Researcher: The target is DNA polymerase III subunit chi from Piscirickettsiaceae: MNTNAMPSDTPDVLFYVLNSSDLASRQHFVCKLVQKIWQQNRHCDICCHHPAELTALDEAIWLFKPEAFIPHAIAQNPPAPIQLWFDQVDRPCHDILVNLHPDFQTYFQSYQRTIEVLDQSPELIQRGRDRWRRYQSLGFDPVLHKIP

The starting nanobody, numbered sequentially, is: EVQLVESGGGLVQPGGSLRLSCAASGFPFDDFTMSWVRQAPGKGLEWIGRISPLGITDYNPSLKSLVTISRDNSKNTLYLQMNSLRAEDTATYYCARRRPVDLLTPPGTGKNAYWGQGTTVTVSS

The two are predicted to dock like this:
């Protein structure tokens, strides 16, 4: 009998892998995720590395669908339901983490769900493989969704 | 409907090798992590290992030196290669697929949901 090495199913980890390779397409998909998260009455932290990327994503969410009205903010206190963070999440919402940062986020375990958004760029292909291995080594069983 | 059919079991002598296959249908095989588990007579289930859609493998440490998991996505087939077989490796071997999980699925529901019927391996002189 073997009681170790079994994958964990709580919290969960989802990988969304886009067929595109440009930043604008990746950010547009993040807007779609954020809309669905908000429509489900869930909360989300989005972690980015570059200030320009953060600013562009903030604007993209604002403009995504004017009638949608997705409440979001950059590191606001008290927090908006959708929060954008530069480099590190200081006050986790503990619901959904969308990791757009090049670094692995070791605090992901405090969330119910972690989402990796990747594409066909060489950097993100390699990042995706490394992260998949890292989640598996921690006992998780990531789930892949290919986006056409 | 999801179907998983194991094959390749049989009688093998100690020290021998055997390759098991799992034919998958009814789902996009190359998008799923696939696992092998086994059950010796009168024992509980023992996890052998898994292989991700990206080909990344992860093994039960106690079995790592004896087994290799591979997949052929063009044939929707999962493989388990076993070497240096011992009497204690006598078991029914199953392949398994992860339950689908997406953004709409509540957290904590991602256990293996689909199992094959199994193929029996007997290691005996």
């Amino acid at each position: 009998m073997n009681t170790n090495a079994m994958p964990s199913d709580t919290p969960d980890v989802l990988f969304y892998v886009l067929n595109s390779s440009d930043l604008a397409s990746r950010q547009h998909f993040v807007c779609k995720l954020v809309q669905k998260i908000w429509q489900q009455n869930r909360h989300c932290d989005i972690c980015c590395h570059h200030p320009a990327e953060l600013t562009a994503l903030d604007e993209a969410i604002w403009l995504f669908k004017p009638e949608a009205f997705i409440p979001h903010a950059i590191a606001q206190n008290p927090p908006a339901p959708i929060q954008l963070w530069f480099d590190q999440v200081d006050r986790p919402c503990h619901d959904i983490l969308v990791n757009l940062h090049p670094d692995f986020q070791t605090y992901f375990q405090s969330y119910q769900r972690t989402i990796e958004v990747l594409d066909q760029s060489p950097e993100l292909i390699q990042r995706g493989r490394d992260r998949w291995r890292r989640y598996q080594s921690l006992g998780f069983d990531p789930v892949l969704h290919k986006i056409p | 409907e999801v179907q998983l059919v194991e094959s390749g079991g049989g009688l093998v002598q100690p020290g021998g090798s055997l390759r098991l296959s799992c034919a998958a249908s009814g789902f996009p095989f190359d998008d799923f992590t696939m696992s092998w588990v086994r059950q010796a007579p009168g024992k509980g289930l023992e996890w052998i290992g898994r292989i991700s859609p990206l080909g990344i493998t992860d093994y039960n440490p106690s079995l790592k030196s004896l087994v290799t998991i591979s997949r052929d996505n063009s044939k929707n087939t999962l493989y388990l290669q076993m070497n240096s077989l011992r009497a204690e490796d006598t078991a029914t071997y199953y392949c398994a697929r992860r339950r689908p999980v997406d953004l709409l699925t509540p957290p904590g529901t991602g256990k293996n949901a689909y199992w094959g019927q199994g193929t029996t391996v007997t290691v005996s002189s």

All structures and binding changes here are computed predictions, not measurements.

Where does the P53M variant land relative to the starting design?

Modeller: Below it in predicted binding, so the start remains the parent. P53 in CDR2 rests against the target's W132 and L144, whereas methionine yields no reliable pose. The compact ring may suit that spot or hold the loop in shape.

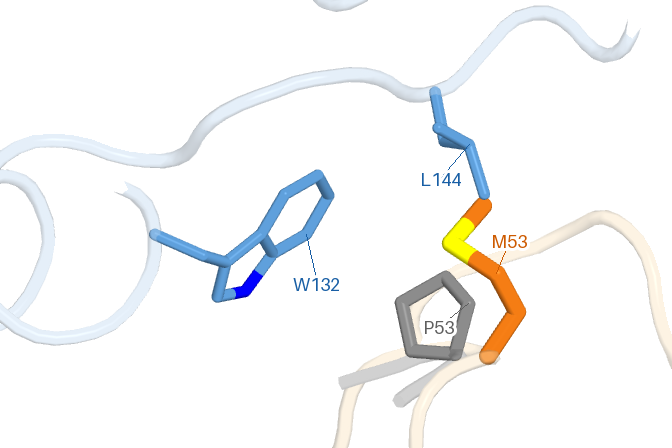
P53M beside W132 and L144, with the old side chain gray, the new one orange and target residues blue. Only one of the repeated predictions is pictured each time, with dashes for its possible hydrogen bonds; only those that persist from model to model count as bonds in the text.

Researcher: How does I56F affect the bound state?

Modeller: It is predicted to stabilise it, and this variant becomes the parent. Like isoleucine, the CDR2 phenylalanine lies against target R129, W132 and R133. It adds a backbone hydrogen bond to target Q136, while binder L54 loses one to R129. An aromatic ring plausibly suits the flat faces of tryptophan and arginine.

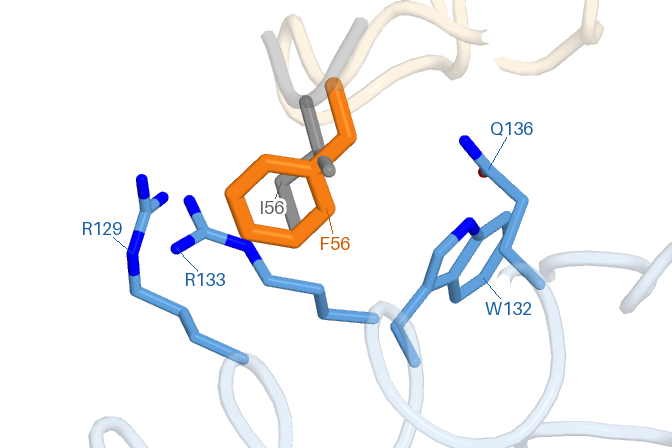
I56F with target R129, W132, R133 and Q136.

Researcher: Is the nanobody a worse binder after K111G?

Modeller: No, it is predicted to bind better, and the replacement is kept. The parent's CDR3 lysine has no stable partner, while glycine makes a backbone hydrogen bond to target D9. Its flexibility may let the loop approach.

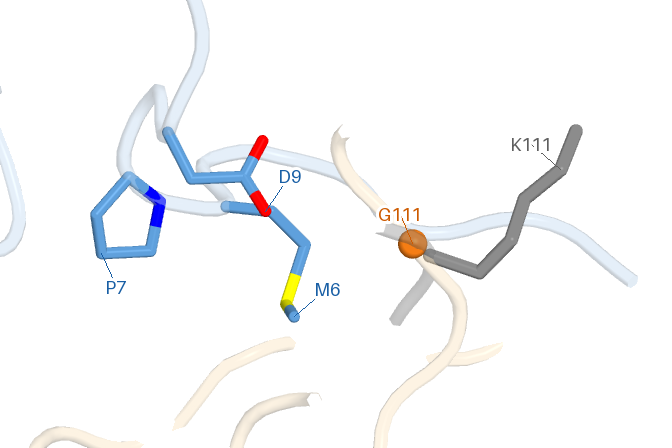
K111G with target M6, P7 and D9.

Researcher: Tell me if P106W compromises binding.

Modeller: Yes, predicted binding weakens, so proline stays. P106 in CDR3 only grazes target R113, while tryptophan covers R42, I96, Q112 and R113, and binder R99 gains a salt bridge to target D9. But binder P107 loses its hold on R42 and Q112, which may outweigh those gains.

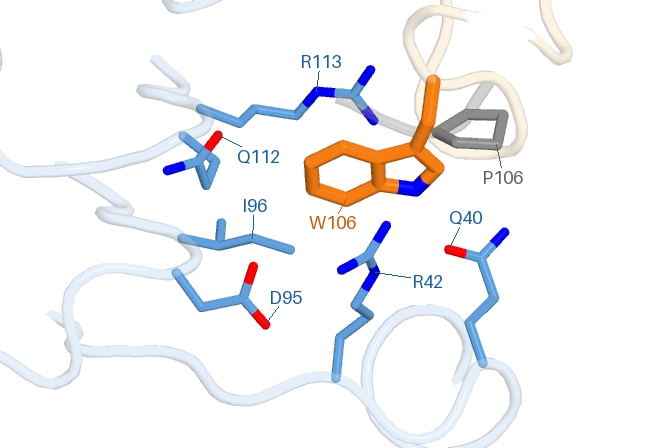
P106W with target R42, I96, Q112 and R113.

Researcher: Where does T33D rank against the parent?

Modeller: Far below it in the predictions. T33 in CDR1 touches target D141 and hydrogen-bonds to it; the aspartate variant cannot be placed with confidence. Repulsion between the two carboxylates is a likely cause.

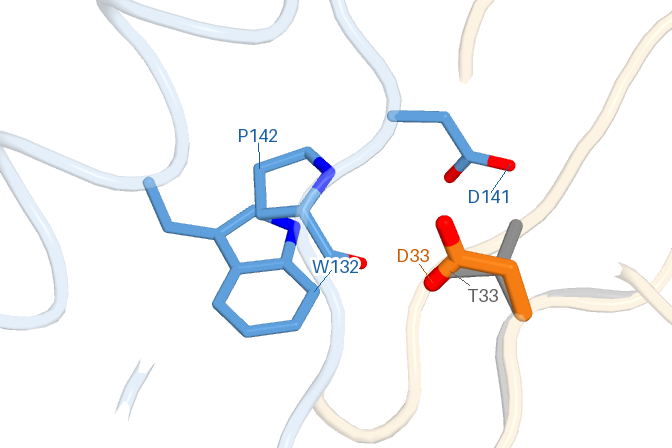
T33D, laid onto the parent's pose, with target W132, D141 and P142.

Researcher: How would you characterise the impact of D58S on the bound state?

Modeller: The modelled complex is strongly destabilised. D58 in CDR2 merely brushes target Q136, yet serine leaves no dependable pose. That light contact doesn't explain the loss.

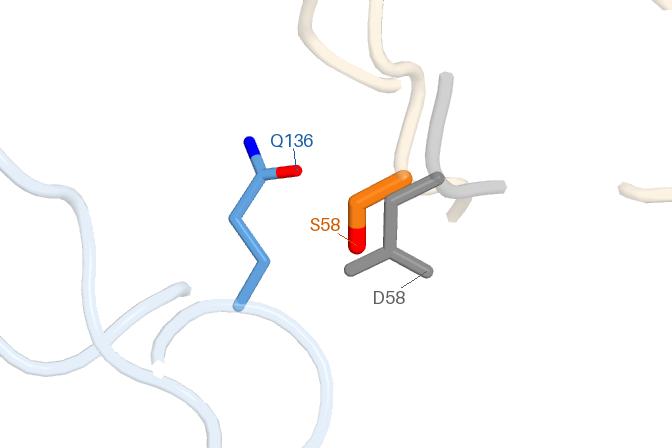
D58S with target Q136.

Researcher: Does L104Y bind worse than the parent?

Modeller: No, it is expected to bind about the same, and leucine stays. This CDR3 position goes from skimming target Q40 to lying against K36 and Q40, so extra contact need not bring a benefit.

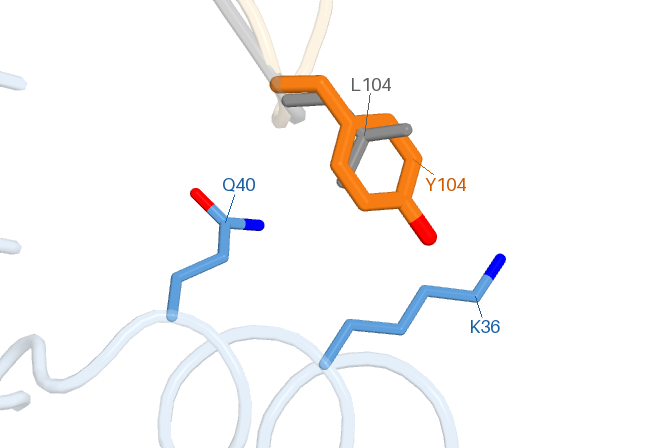
L104Y with target K36 and Q40.

Researcher: Tell me whether F56Y compromises binding.

Modeller: Yes, severely, by the prediction. Both rings sit against target R129, W132 and R133, so the contacts offer no explanation. The added hydroxyl might be costly to bury.

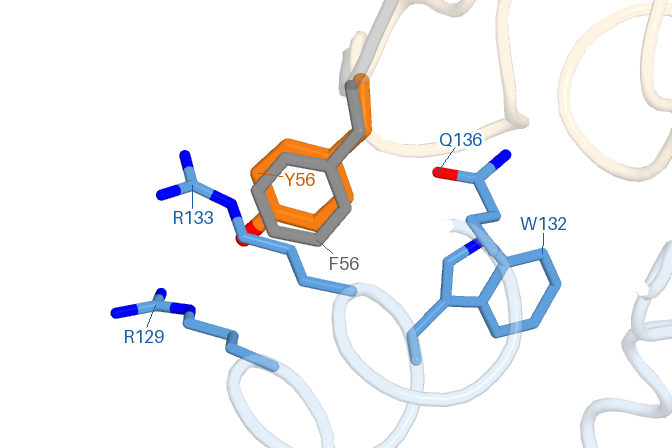
F56Y with target R129, W132, R133 and Q136.

Researcher: Where does the G108K variant land?

Modeller: Below the parent in computed binding. G108 in CDR3 lightly touches target T10. Lysine reaches D9, D12 and Q112 only faintly and forms no salt bridge, perhaps too little return for losing glycine's flexibility.

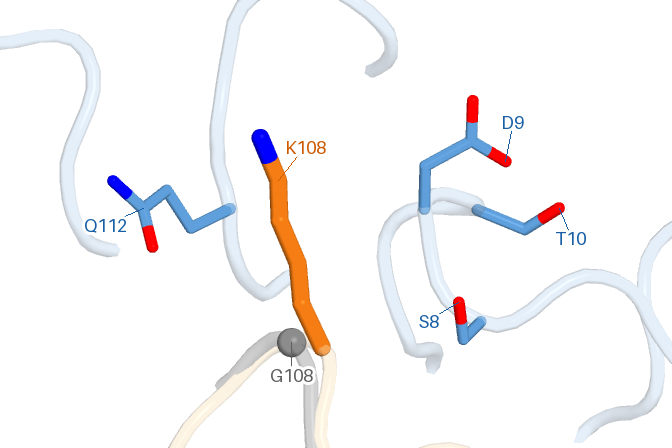
G108K with target S8, D9, T10 and Q112.

Researcher: What does P53I do to the bound state?

Modeller: It is predicted to destabilise it greatly. Proline's fit against target W132 and L144 gives way to an uncertain pose. With methionine also worse, hydrophobicity alone seems insufficient here.

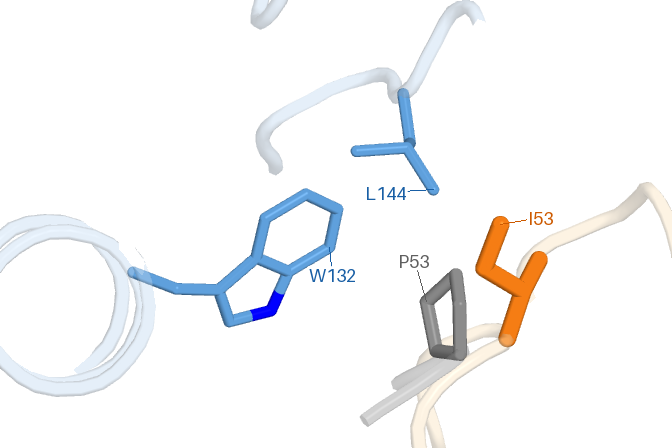
P53I with target W132 and L144.

Researcher: Is the nanobody a worse binder after R98N?

Modeller: Yes, it is predicted to bind far worse. R98 in CDR3 lies against target D141 and V143, forming both a salt bridge with D141 and a hydrogen bond to its backbone. Asparagine gives no convincing pose, probably because it lacks the reach and charge.

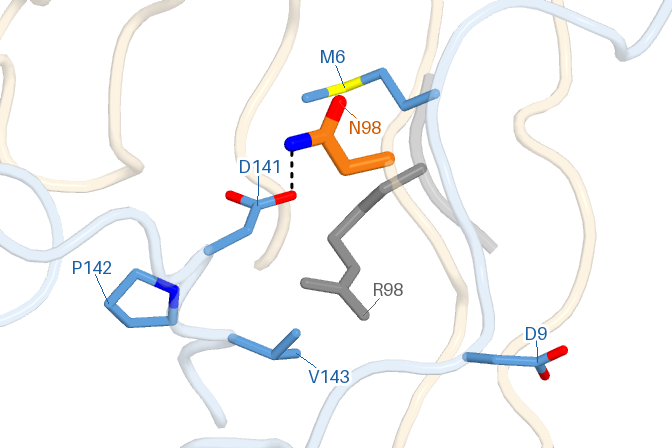
R98N with target D141, P142 and V143.

Researcher: Does D102Q compromise binding?

Modeller: Yes, computed binding falls sharply. D102 in CDR3 has only glancing contact with target L14, Y16, R113 and H145, and the glutamine variant has no trustworthy placement. The charge may complement R113 or organise the loop, but these contacts don't settle it.

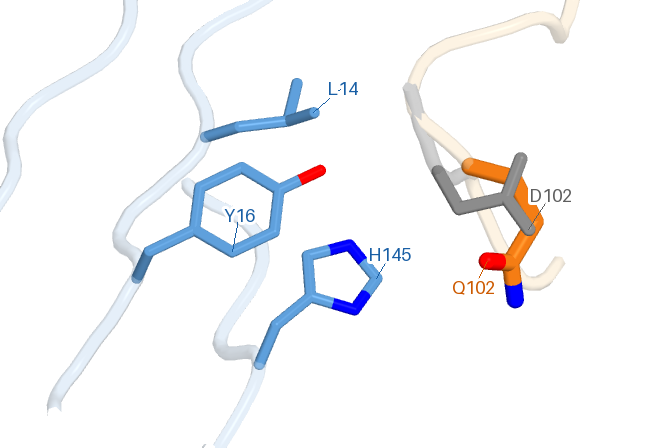
D102Q with target L14, Y16 and H145.

Researcher: Where does L103F stand relative to the parent?

Modeller: Below it, as modelled. L103 in CDR3 nestles against the target's helical L33, K36 and I37, with backbone hydrogen bonds to Y16, Q40 and R113. Phenylalanine adds packing against Q40 and I115 but loses the Q40 hydrogen bond. The larger ring may seat the loop less well.

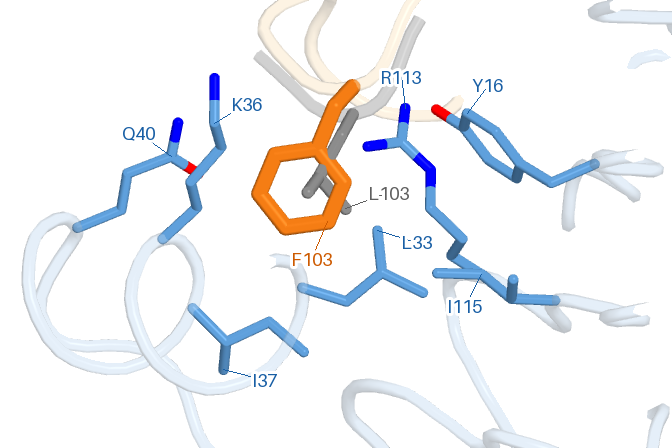
L103F with target Y16, L33, K36, I37, Q40, R113 and I115.

Researcher: How would you characterise the effect of L54M on the bound state?

Modeller: Its predicted stability is essentially unaltered, so leucine stays. Either CDR2 side chain leans on target R129 and W132, suggesting some tolerance for similarly sized hydrophobic residues.

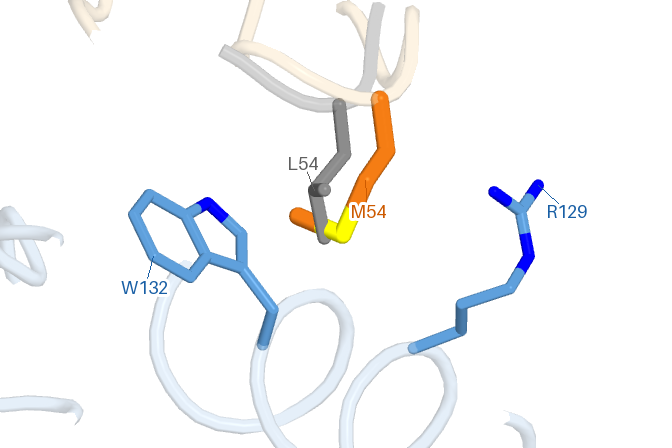
L54M with target R129 and W132.

Researcher: Does the P107D variant bind worse than the parent?

Modeller: Yes, far worse in the prediction. P107 in CDR3 sits against target R42, Q112 and R113. Despite those arginines, aspartate produces no reliable pose, so proline's shape and rigidity may matter more than charge pairing.

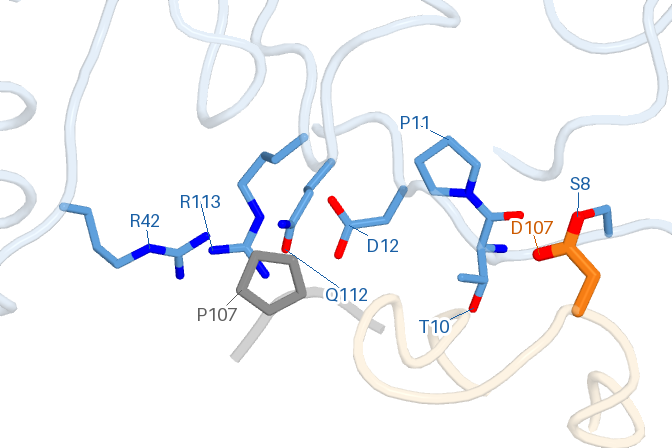
P107D, laid onto the parent's pose, with target D12, R42, Q112 and R113.

Researcher: Tell me if N112L compromises binding.

Modeller: It doesn't; it strengthens predicted binding, and this variant becomes the parent. N112 in CDR3 has no lasting target contact, whereas leucine meets M6 near the target's N-terminus. Pairing those nonpolar side chains probably supplies the gain.

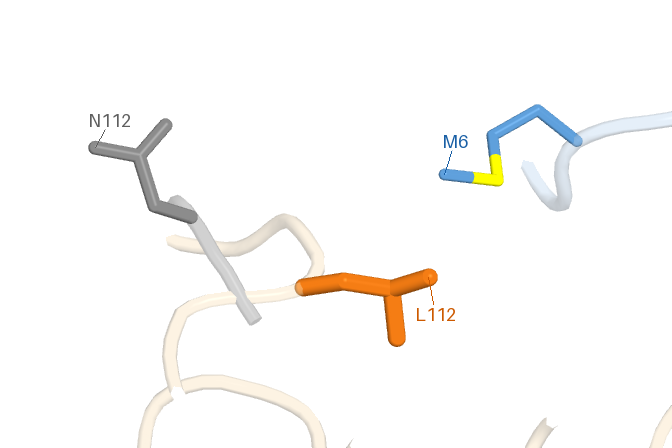
N112L with target M6, the old binder laid onto the new pose.

Researcher: Where does T57L land relative to that parent?

Modeller: On par in predicted binding, so threonine stays. Both residues at this CDR2 position only graze target Q136, consistent with a peripheral role.

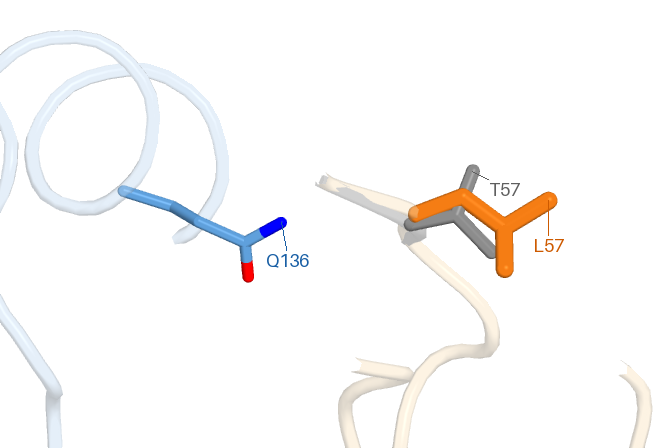
T57L with target Q136.

Researcher: Which design ranks best overall?

Modeller: The one carrying I56F, K111G and N112L. It is predicted to bind far better than the start, with moderate confidence in its interface: EVQLVESGGGLVQPGGSLRLSCAASGFPFDDFTMSWVRQAPGKGLEWIGRISPLGFTDYNPSLKSLVTISRDNSKNTLYLQMNSLRAEDTATYYCARRRPVDLLTPPGTGGLAYWGQGTTVTVSS

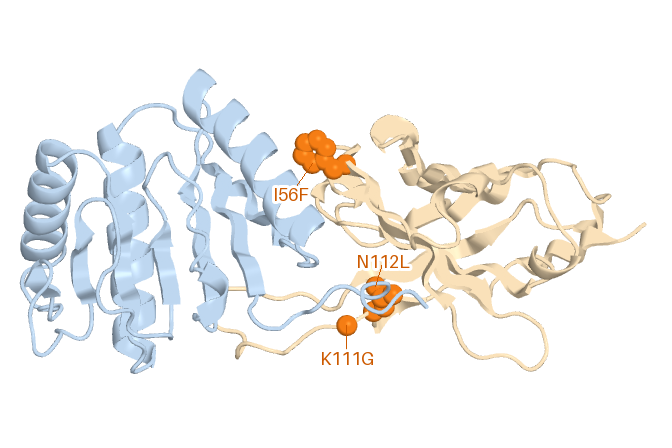
The whole final complex, with the target pale blue, the binder pale orange and side chains that differ from the start as orange spheres.

Researcher: What does this target want from a binder?

Modeller: Around target R129, W132 and R133, the predictions favor a nonpolar CDR2 face: proline at 53, leucine or methionine at 54, and phenylalanine at 56. At target D141, they favor salt bridges from binder R50 and R98, with neutral T33 alongside.

In CDR3, they favor L103 against the target's helical L33, K36 and I37, P107 against its R42 and Q112, flexible glycine at 111, and leucine at 112 to join binder W47 on target M6. Binder V101, L103 and T105 supply backbone hydrogen bonds, and binder D31 pairs with target K146.

They disfavor an acid at binder position 33, a hydroxyl on the ring at 56, the bulkier residues tried at 103, 106 and 108, and giving up P53, R98 or P107. They also favor keeping binder D58 and D102, since light contact does not make a residue safe to replace.